The target is a nitroreductase from Actinomycetes. The site bound in these models combines a helical stretch with neighbouring loops, mixing charged and aromatic side chains.

Target sequence: MTNVDTPDGLDGEYAPSPRERIREQVRAYEASAGTEGGTLEDRPVVILTSVGAKSGLVRKNPVMRIVDGDNYIAVASAAGSPTHPSWYANLVAHPLVRIQDGPDVGEYVAREVTGEEKTYFWGVAEQFWPHFPEYRQLARGREIPVFVLEPARAARR

The binder is an antibody Fv, starting as: VH: EVQLVQSGAEVKKPGASVKVSCKASGYTFTSHNMHWVRQAPGQGLEWIGYIFPSNNVTTYARKFQGRVTMTADTSTSTVYMELSSLRSEDTAVYYCARTSEYSLTAIAYWGQGTLVTVSS VL: DVQVTQSPSSLSASVGDRVTITCRSSQSADNDYGIIWLSWYLHKPGKAPQLLIYEASNRASGVPDRFSGSGSGTDFTLTISSLQPEDFATYYCQQGSIHGSTFGQGTKVEIK

A model of the two together, with the target as the first chain:
């Protein structure tokens, strides 16, 4: 059951961000294995590759590098915007994602966390970026989602 | 309604410190940044810094780094700004100010101001 | 720290005139989510500053529609389409981010 759309999912047609700064950061990051375009707010980023929730096209976004063991943590803060970043819907609809962290590229499964588990991972995220609580202030009425990105290789066992 | 009530005018000598208070009411005290802004006579507005009362994270303008300390007391909903090693050019009206509901940096609510006079 | 420069430093105008004030920042005020960290204020002697425009172009509550803001990146403009007697004041732009904030030096508008 493996010759279906899965390989075409993350390997499908790339739709660059309409936002020039994001487009250029992704291009520079990928071309340099992360030595260019590697920061947001003076913090390291990774490139999150996801499948568009409706379009099925490949999307790429720089997100802050937050790690807990073998897992990445993706915080859908959108700098406190009142709406979720567009990749939120992508991860909900298509949990298989790709992370490029410098020269390293791997596949991960996104899982949105809630309750006590969310409290734990929010705490991890704050250690990497202490301004996350301020984004909650801006995002009144929007609870900021948190995803744990677990290695897809581990799920194969 | 949002209200910011500041402590009264102060007269200080060069080298002293001043601590201005700002009591907030009408909103959840820990949910918004509190900024401090001053205006010296004949001068424009000058940003000093802000504090987020929920976690006491502060950010100060480089000019004031090392001389300013902001603190928050959640039990009284009060923010304090202390400025040390005062000089005559620190004579100004000092405002506490809270951000709007929709911006980290757009300042919608202002205290009445506190005149600090530093005379040599 | 970000530097913010306004132009002109002062101006005189008649009631009914169109007034334009510019603001230039040493760093871009835009972010990746369409939020522009640029605000405009009106300040009269003896009163606290009043927020006029936030996020470059949004009027704050109660601000008359003769006030408008525009611009992106490093260059911004406040326009008063038909100057009124109560518009005599000093105007400030402000660029801010999570790393701090900077006011421009101000523009004094005098009614003649």
């Amino acid at each position: 059951m493996t010759n279906v759309d899965t390989p075409d999912g993350l390997d499908g047609e790339y739709a660059p961000s309409p936002r020039e700064r994001i487009r250029e950061q992704v291009r520079a990051y990928e071309a340099s294995a992360g030595t260019e375009g590697g920061t947001l707010e003076d913090r390291p980023v990774v490139i999150l590759t996801s499948v568009g929730a409706k379009s099925g096209l490949v999307r790429k976004n720089p997100v802050m590098r937050i790690v807990d063991g073998d897992n990445y943590i993706a915080v859908a803060s959108a700098a406190g915007s009142p709406t979720h970043p567009s990749w939120y819907a992508n991860l909900v609809a298509h949990p298989l994602v790709r992370i490029q962290d410098g020269p390293d590229v791997g596949e991960y499964v996104a899982r949105e966390v809630t309750g006590e588990e969310k409290t734990y991972f929010w705490g991890v995220a704050e250690q990497f970026w202490p301004h996350f609580p301020e984004y909650r202030q801006l995002a009144r009425g929007r609870e900021i989602p948190v995803f744990v990105l677990e290695p897809a290789r581990a799920a194969r066992r | 309604e949002v209200q910011l009530v500041q402590s009264g005018a102060e007269v200080k000598k060069p080298g002293a410190s001043v601590k201005v208070s700002c009591k907030a009411s009408g909103y959840t005290f820990t949910s918004h940044n509190m900024h401090w802004v001053r205006q010296a006579p004949g001068q424009g507005l000058e940003w000093i810094g802000y504090i987020f009362p929920s976690n006491n994270v502060t950010t100060y303008a480089r000019k004031f780094q090392g001389r300013v300390t902001m603190t928050a007391d959640t039990s009284t909903s009060t923010v304090y700004m202390e400025l040390s090693s005062l000089r005559s050019e620190d004579t100004a009206v000092y405002y506490c100010a809270r951000t709007s509901e929709y911006s980290l940096t757009a300042i919608a609510y202002w205290g009445q101001g506190t005149l600090v006079t530093v005379s040599s | 720290d970000v530097q913010v420069t306004q132009s002109p430093s002062s101006l005189s105008a008649s009631v009914g005139d169109r007034v334009t004030i510019t603001c230039r920042s040493s760093q871009s005020a835009d972010n990746d989510y369409g939020i522009i960290w640029l605000s405009w204020y009106l300040h009269k002697p003896g009163k606290a500053p009043q927020l006029l425009i936030y996020e470059a172009s949004n009027r704050a509550s109660g601000v008359p529609d003769r006030f408008s803001g525009s611009g992106s990146g490093t260059d911004f403009t406040l326009t008063i389409s038909s100057l009124q007697p109560e518009d005599f004041a000093t105007y400030y732009c402000q660029q801010g981010s999570i790393h701090g904030s900077t006011f421009g030096q101000g523009t004094k508008v005098e009614i003649k």

Every structure here, and every gain, loss or unchanged outcome, is computed rather than measured. Numbering runs sequentially along each chain. Binder residues are marked heavy or light, and all others are the target's.

At the start, the heavy chain meets the helical stretch. Heavy Asn33 and heavy Tyr50 hydrogen-bond to Glu134, and heavy Thr99 to Gln137. The light chain reaches Arg21, Glu41, Ala79 and Trp129. Each design is built on, and compared with, the best so far, called the reference.

With heavy p.Phe52His/p.Leu104Phe, the complex is predicted to be looser than the reference. Heavy Phe52 in CDR-H2 rests against Pro133 and Glu134, while heavy Leu104 in CDR-H3 fits against Glu134, Tyr135 and Leu138. One swap adds polarity and the other bulk, so either could spoil the fit, but the design cannot be placed reliably on the target.

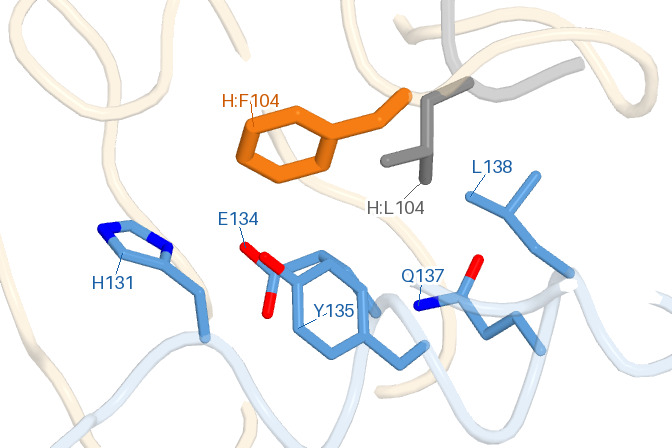
Heavy p.Leu104Phe beside Glu134, Tyr135 and Leu138, with the old side chain gray, the new one orange and target residues blue. The close-ups each come from a single predicted structure, whose polar contacts are dashed; the description keeps to bonds found in a majority of the models.

Heavy p.Asn55Pro is worth a look because it impairs predicted binding. Heavy Asn55 in CDR-H2 only grazes Pro130 and Pro133, and the new contacts are uncertain. Proline restricts the backbone and removes hydrogen-bond donors, which may distort the loop.

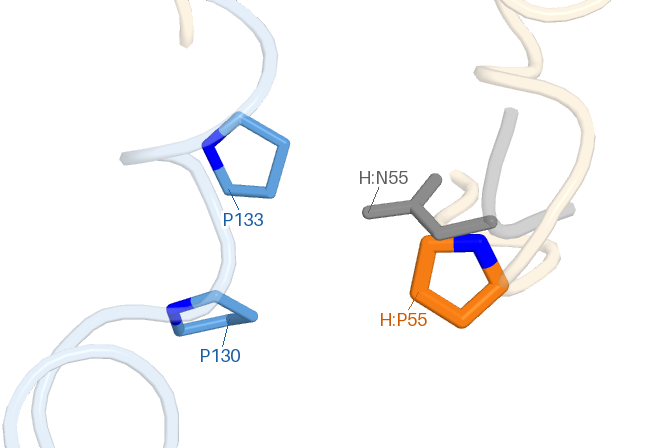
Heavy p.Asn55Pro near Pro130 and Pro133.

The light p.Tyr33Ser design's computed affinity stays about level with the reference. The CDR-L1 tyrosine lies against Ala78 and Ala79, whereas serine touches Ala78 and hydrogen-bonds to its backbone. That bond may offset the missing ring and a lost contact between heavy His32 and Gln137. The swap is not kept.

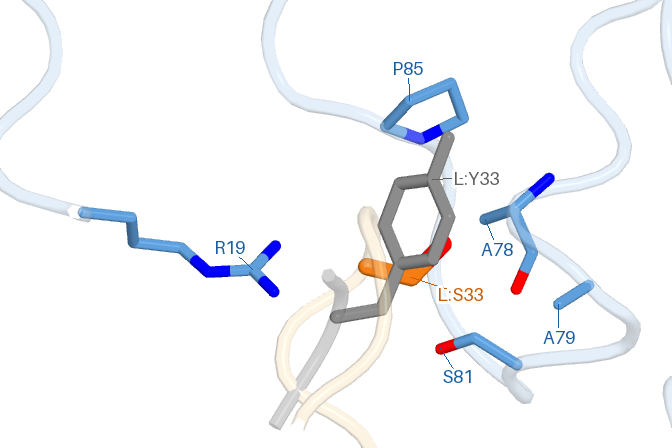
Light p.Tyr33Ser near Ala78 and Ala79.

The modelled complex bearing heavy p.Phe52Leu is likely looser than the reference. No dependable structure emerges, but this time the position changes alone. Leucine is still hydrophobic, which suggests that Pro133 and Glu134 favor the broad, flat face of phenylalanine.

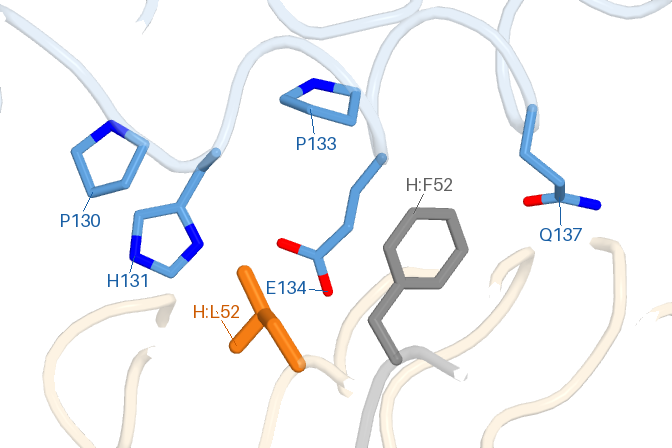
Heavy p.Phe52Leu beside Pro133 and Glu134.

Heavy p.Ser103Tyr is predicted to impair binding. The CDR-H3 serine just brushes Leu138, and the tyrosine's placement is unresolved. A faint contact need not mean spare room, and the ring may crowd the target or its own loop.

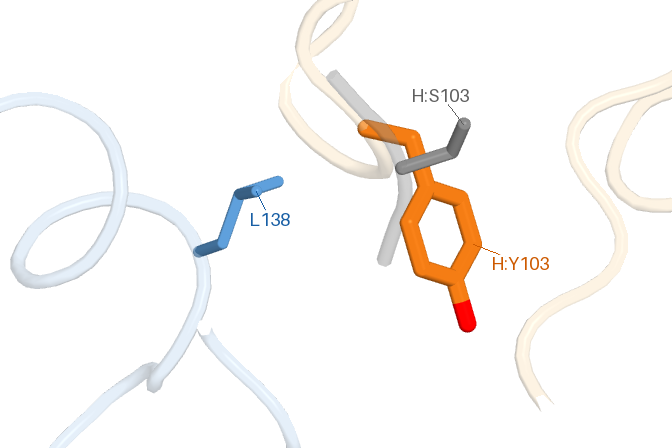
Heavy p.Ser103Tyr near Leu138.

The light p.Ile98Tyr design's expected affinity rises above the reference. Isoleucine in CDR-L3 already touches Trp129, His131 and Tyr135. Tyrosine keeps those partners, reaches Glu41 and hydrogen-bonds to Tyr135, so a ring with a polar tip appears to suit this aromatic patch.

Elsewhere, light Asp32 trades its Arg21 salt bridge and Arg19 hydrogen bond for contacts with Leu40 and Glu41. Heavy Leu104 reaches Gln137, and heavy Tyr50 loses its bond to Glu134. This design becomes the reference.

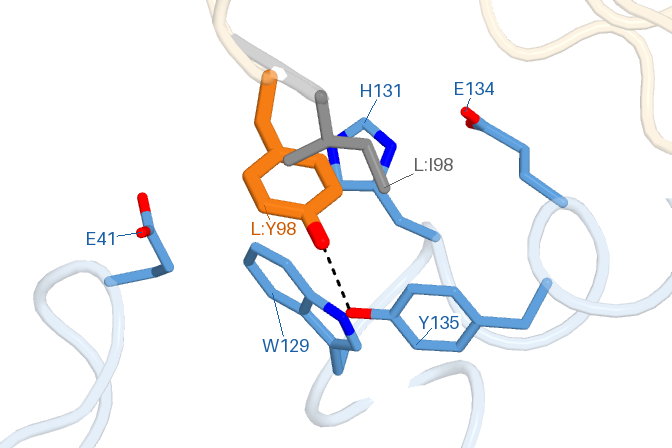
Light p.Ile98Tyr among Glu41, Trp129, His131 and Tyr135.

With light p.Asp32Glu, the complex is predicted to be looser. Despite their like charges, the CDR-L1 aspartate sits against Glu41, making hydrogen bonds that involve the backbone. Glutamate loses these and lies against Ile22 and Leu40. Other bonds form, but heavy Thr99 loses its bond to Gln137 and light Tyr98 leaves His131. The charge is unchanged, so extra length is the likely problem.

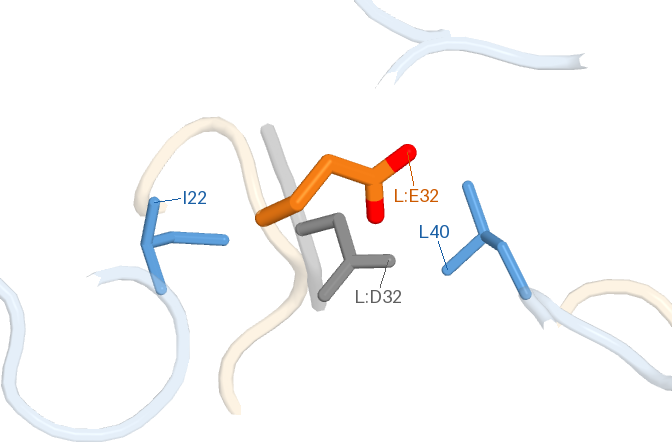
Light p.Asp32Glu near Ile22 and Leu40, with the old binder laid onto the new pose.

Heavy p.Ser103Phe merits attention because it greatly impairs predicted binding. The model cannot settle what replaces serine's slight contact with Leu138. Both aromatic swaps here fare poorly, which points to bulk more than to tyrosine's hydroxyl.

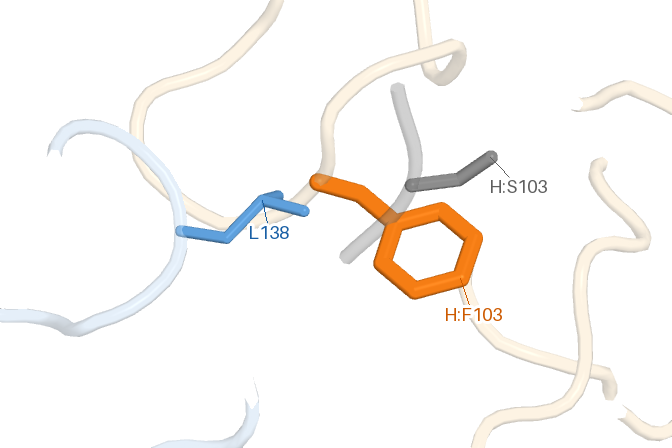
Heavy p.Ser103Phe near Leu138.

The heavy p.Asn55Met design's computed affinity sinks far below the reference. In the current reference, heavy Asn55 hydrogen-bonds to the backbone of Pro130. Methionine's side chain cannot donate such a bond, a plausible cost, although the new geometry is uncertain.

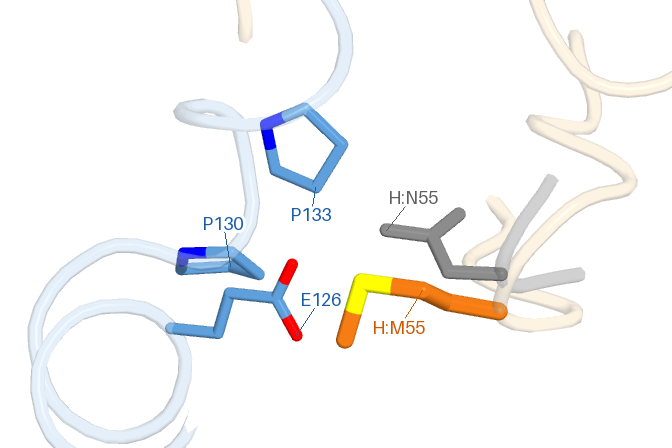
Heavy p.Asn55Met near Glu126, Pro130 and Pro133.

The modelled complex bearing light p.Asp32Tyr is likely looser than the reference. Tyrosine touches Ile22, Leu40 and Pro62 and forms hydrogen bonds with Arg19 and the Pro62 backbone. Yet, as with glutamate, both this residue and light Tyr33 let go of Glu41. The new contacts apparently do not replace that hold.

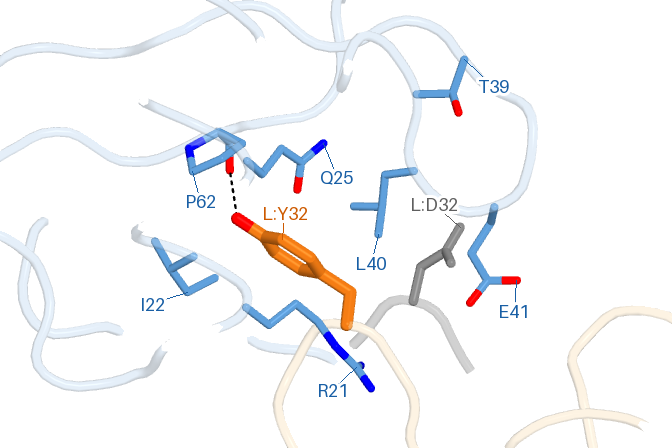
Light p.Asp32Tyr among Ile22, Leu40, Glu41 and Pro62.

Heavy p.Ser54Glu is worth a look because it improves predicted binding. The CDR-H2 serine has no steady partner, while glutamate reaches Arg136 and forms a salt bridge. That attraction seems to outweigh repulsion from nearby Glu126. This design becomes the reference.

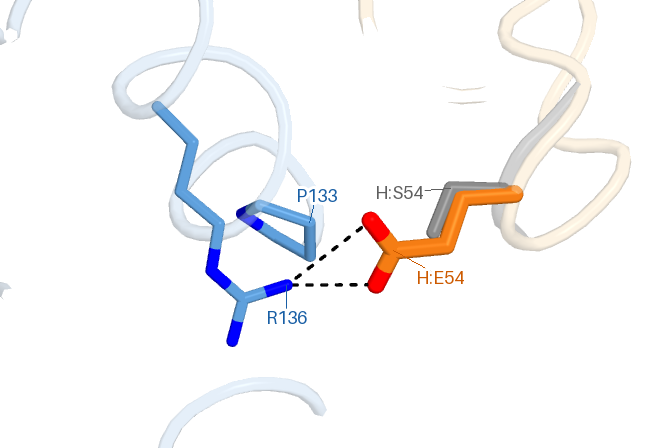
Heavy p.Ser54Glu near Pro133 and Arg136.

The heavy p.Asn55Phe design's expected affinity falls far below the reference. Asparagine now only skims Glu126, Pro130 and Pro133, and the phenylalanine design yields no trustworthy structure. Taken with proline and methionine, the result suggests that this loop needs a small polar residue, perhaps for its own shape.

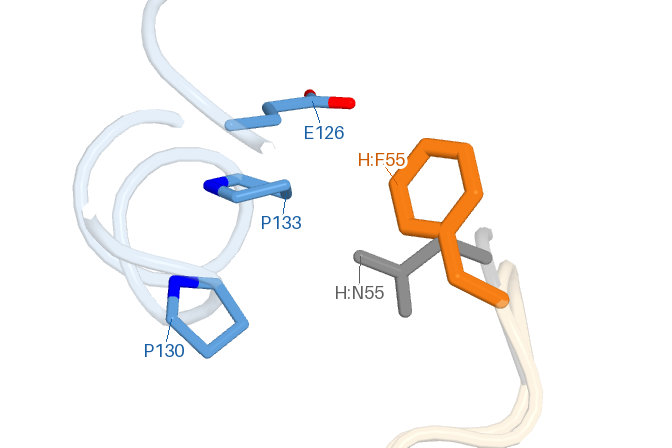
Heavy p.Asn55Phe near Glu126, Pro130 and Pro133.

With light p.Gly34Tyr, the complex is predicted to be far looser. The CDR-L1 glycine scarcely meets Arg21, whereas tyrosine leans on Arg19. Light Asp32 loses its backbone bond to Glu41, though the heavy chain gains bonds to Glu134 and Gln137. These contacts do not explain so large a drop; glycine may permit a loop shape that tyrosine resists.

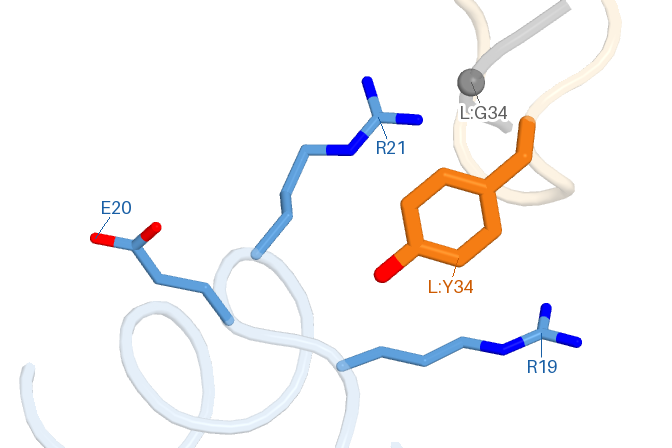
Light p.Gly34Tyr near Arg19, Glu20 and Arg21.

Heavy p.Tyr102Glu/light p.Asp30Glu is predicted to improve binding. In CDR-H3, heavy Glu102 gives up tyrosine's contact with Arg140 and only grazes Leu138, while heavy Ser103 gains a backbone bond to Gln137. In CDR-L1, light Glu30 forms a salt bridge with Arg21, where the shorter aspartate has no steady contact. Neither swap is tested alone, so the credit cannot be assigned. Both enter the reference.

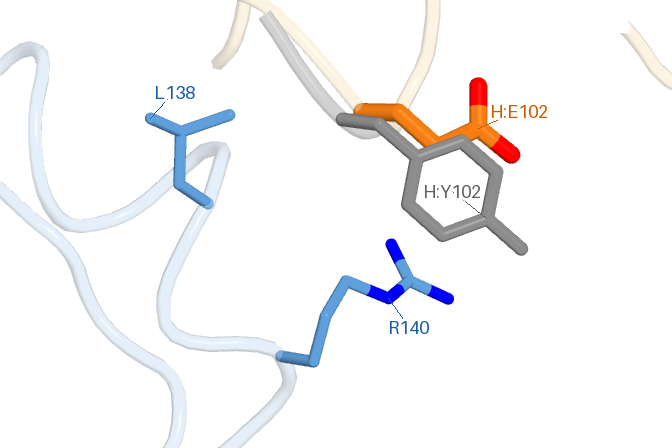
Heavy p.Tyr102Glu near Leu138 and Arg140.

The heavy p.His32Tyr/p.Glu102Asp design's computed affinity stays about level with the reference. Tyrosine in CDR-H1 rests on Gln137 as histidine does. Heavy Asp102 gains a salt bridge with Arg140, but heavy Ser103 loses its bond to Gln137. The effects may cancel, and neither swap is kept.

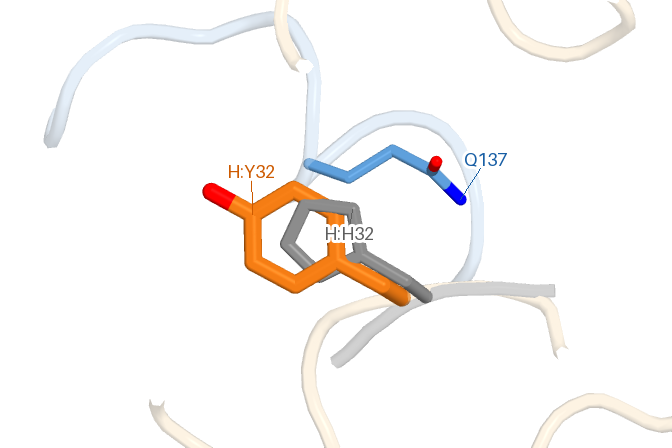
Heavy p.His32Tyr beside Gln137.

The modelled complex bearing heavy p.Glu101Tyr is likely about as tight as the reference. This CDR-H3 swap exchanges a salt bridge with Arg140 for glancing contacts with Gln137, Leu138 and Arg140. The bridge may contribute little, as is common where water competes for charges. The reference stands.

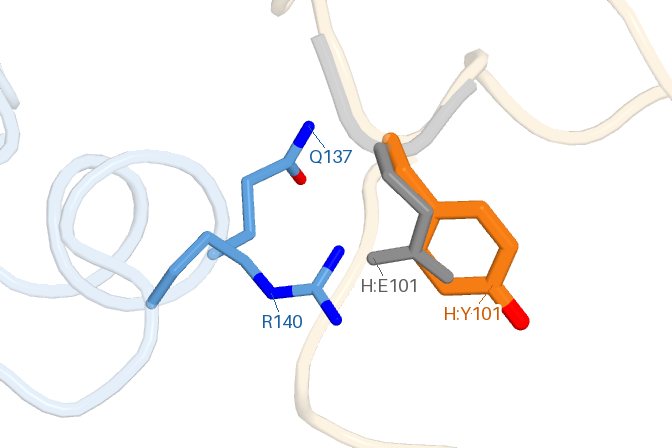
Heavy p.Glu101Tyr near Gln137 and Arg140.

The best design overall carries heavy p.Ser54Glu/p.Tyr102Glu and light p.Asp30Glu/p.Ile98Tyr. It is predicted to bind far better than the start, and its interface is modelled with confidence.

Its sequence is: VH: EVQLVQSGAEVKKPGASVKVSCKASGYTFTSHNMHWVRQAPGQGLEWIGYIFPENNVTTYARKFQGRVTMTADTSTSTVYMELSSLRSEDTAVYYCARTSEESLTAIAYWGQGTLVTVSS VL: DVQVTQSPSSLSASVGDRVTITCRSSQSAENDYGIIWLSWYLHKPGKAPQLLIYEASNRASGVPDRFSGSGSGTDFTLTISSLQPEDFATYYCQQGSYHGSTFGQGTKVEIK

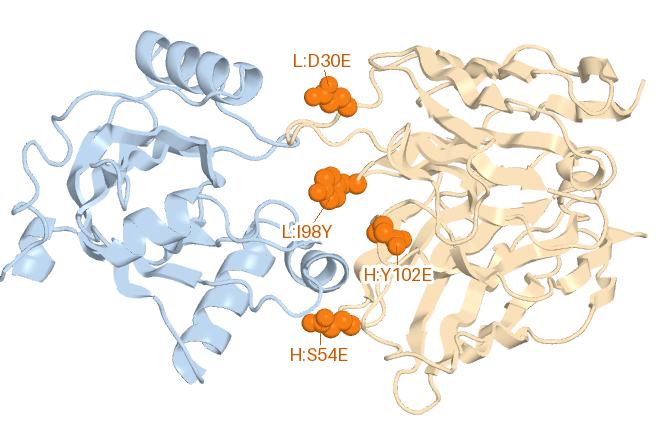
The whole final complex, with the target pale blue, the binder pale orange and side chains that differ from the start as orange spheres.

For this target, the predictions favor a closely fitted hydrophobic centre: heavy Phe52 against Pro133 and Glu134, heavy Leu104 against Tyr135 and Leu138, and light Tyr98 among Trp129, His131 and Tyr135. Hydrogen bonds surround it, from heavy Asn33 to Glu134, CDR-H3 to Gln137, and the short light Asp32 to Glu41. They also favor glutamates that reach target arginines, namely heavy Glu54 for Arg136 and, tested only alongside heavy Glu102, light Glu30 for Arg21.

Light position 33 and heavy positions 32 and 101 appear to tolerate the swaps tried. The predictions argue against rings at heavy Ser103 or light Gly34, longer side chains at light Asp32, leucine in place of heavy Phe52, and nonpolar replacements for heavy Asn55. Small residues that hardly touch the target can still be costly to replace.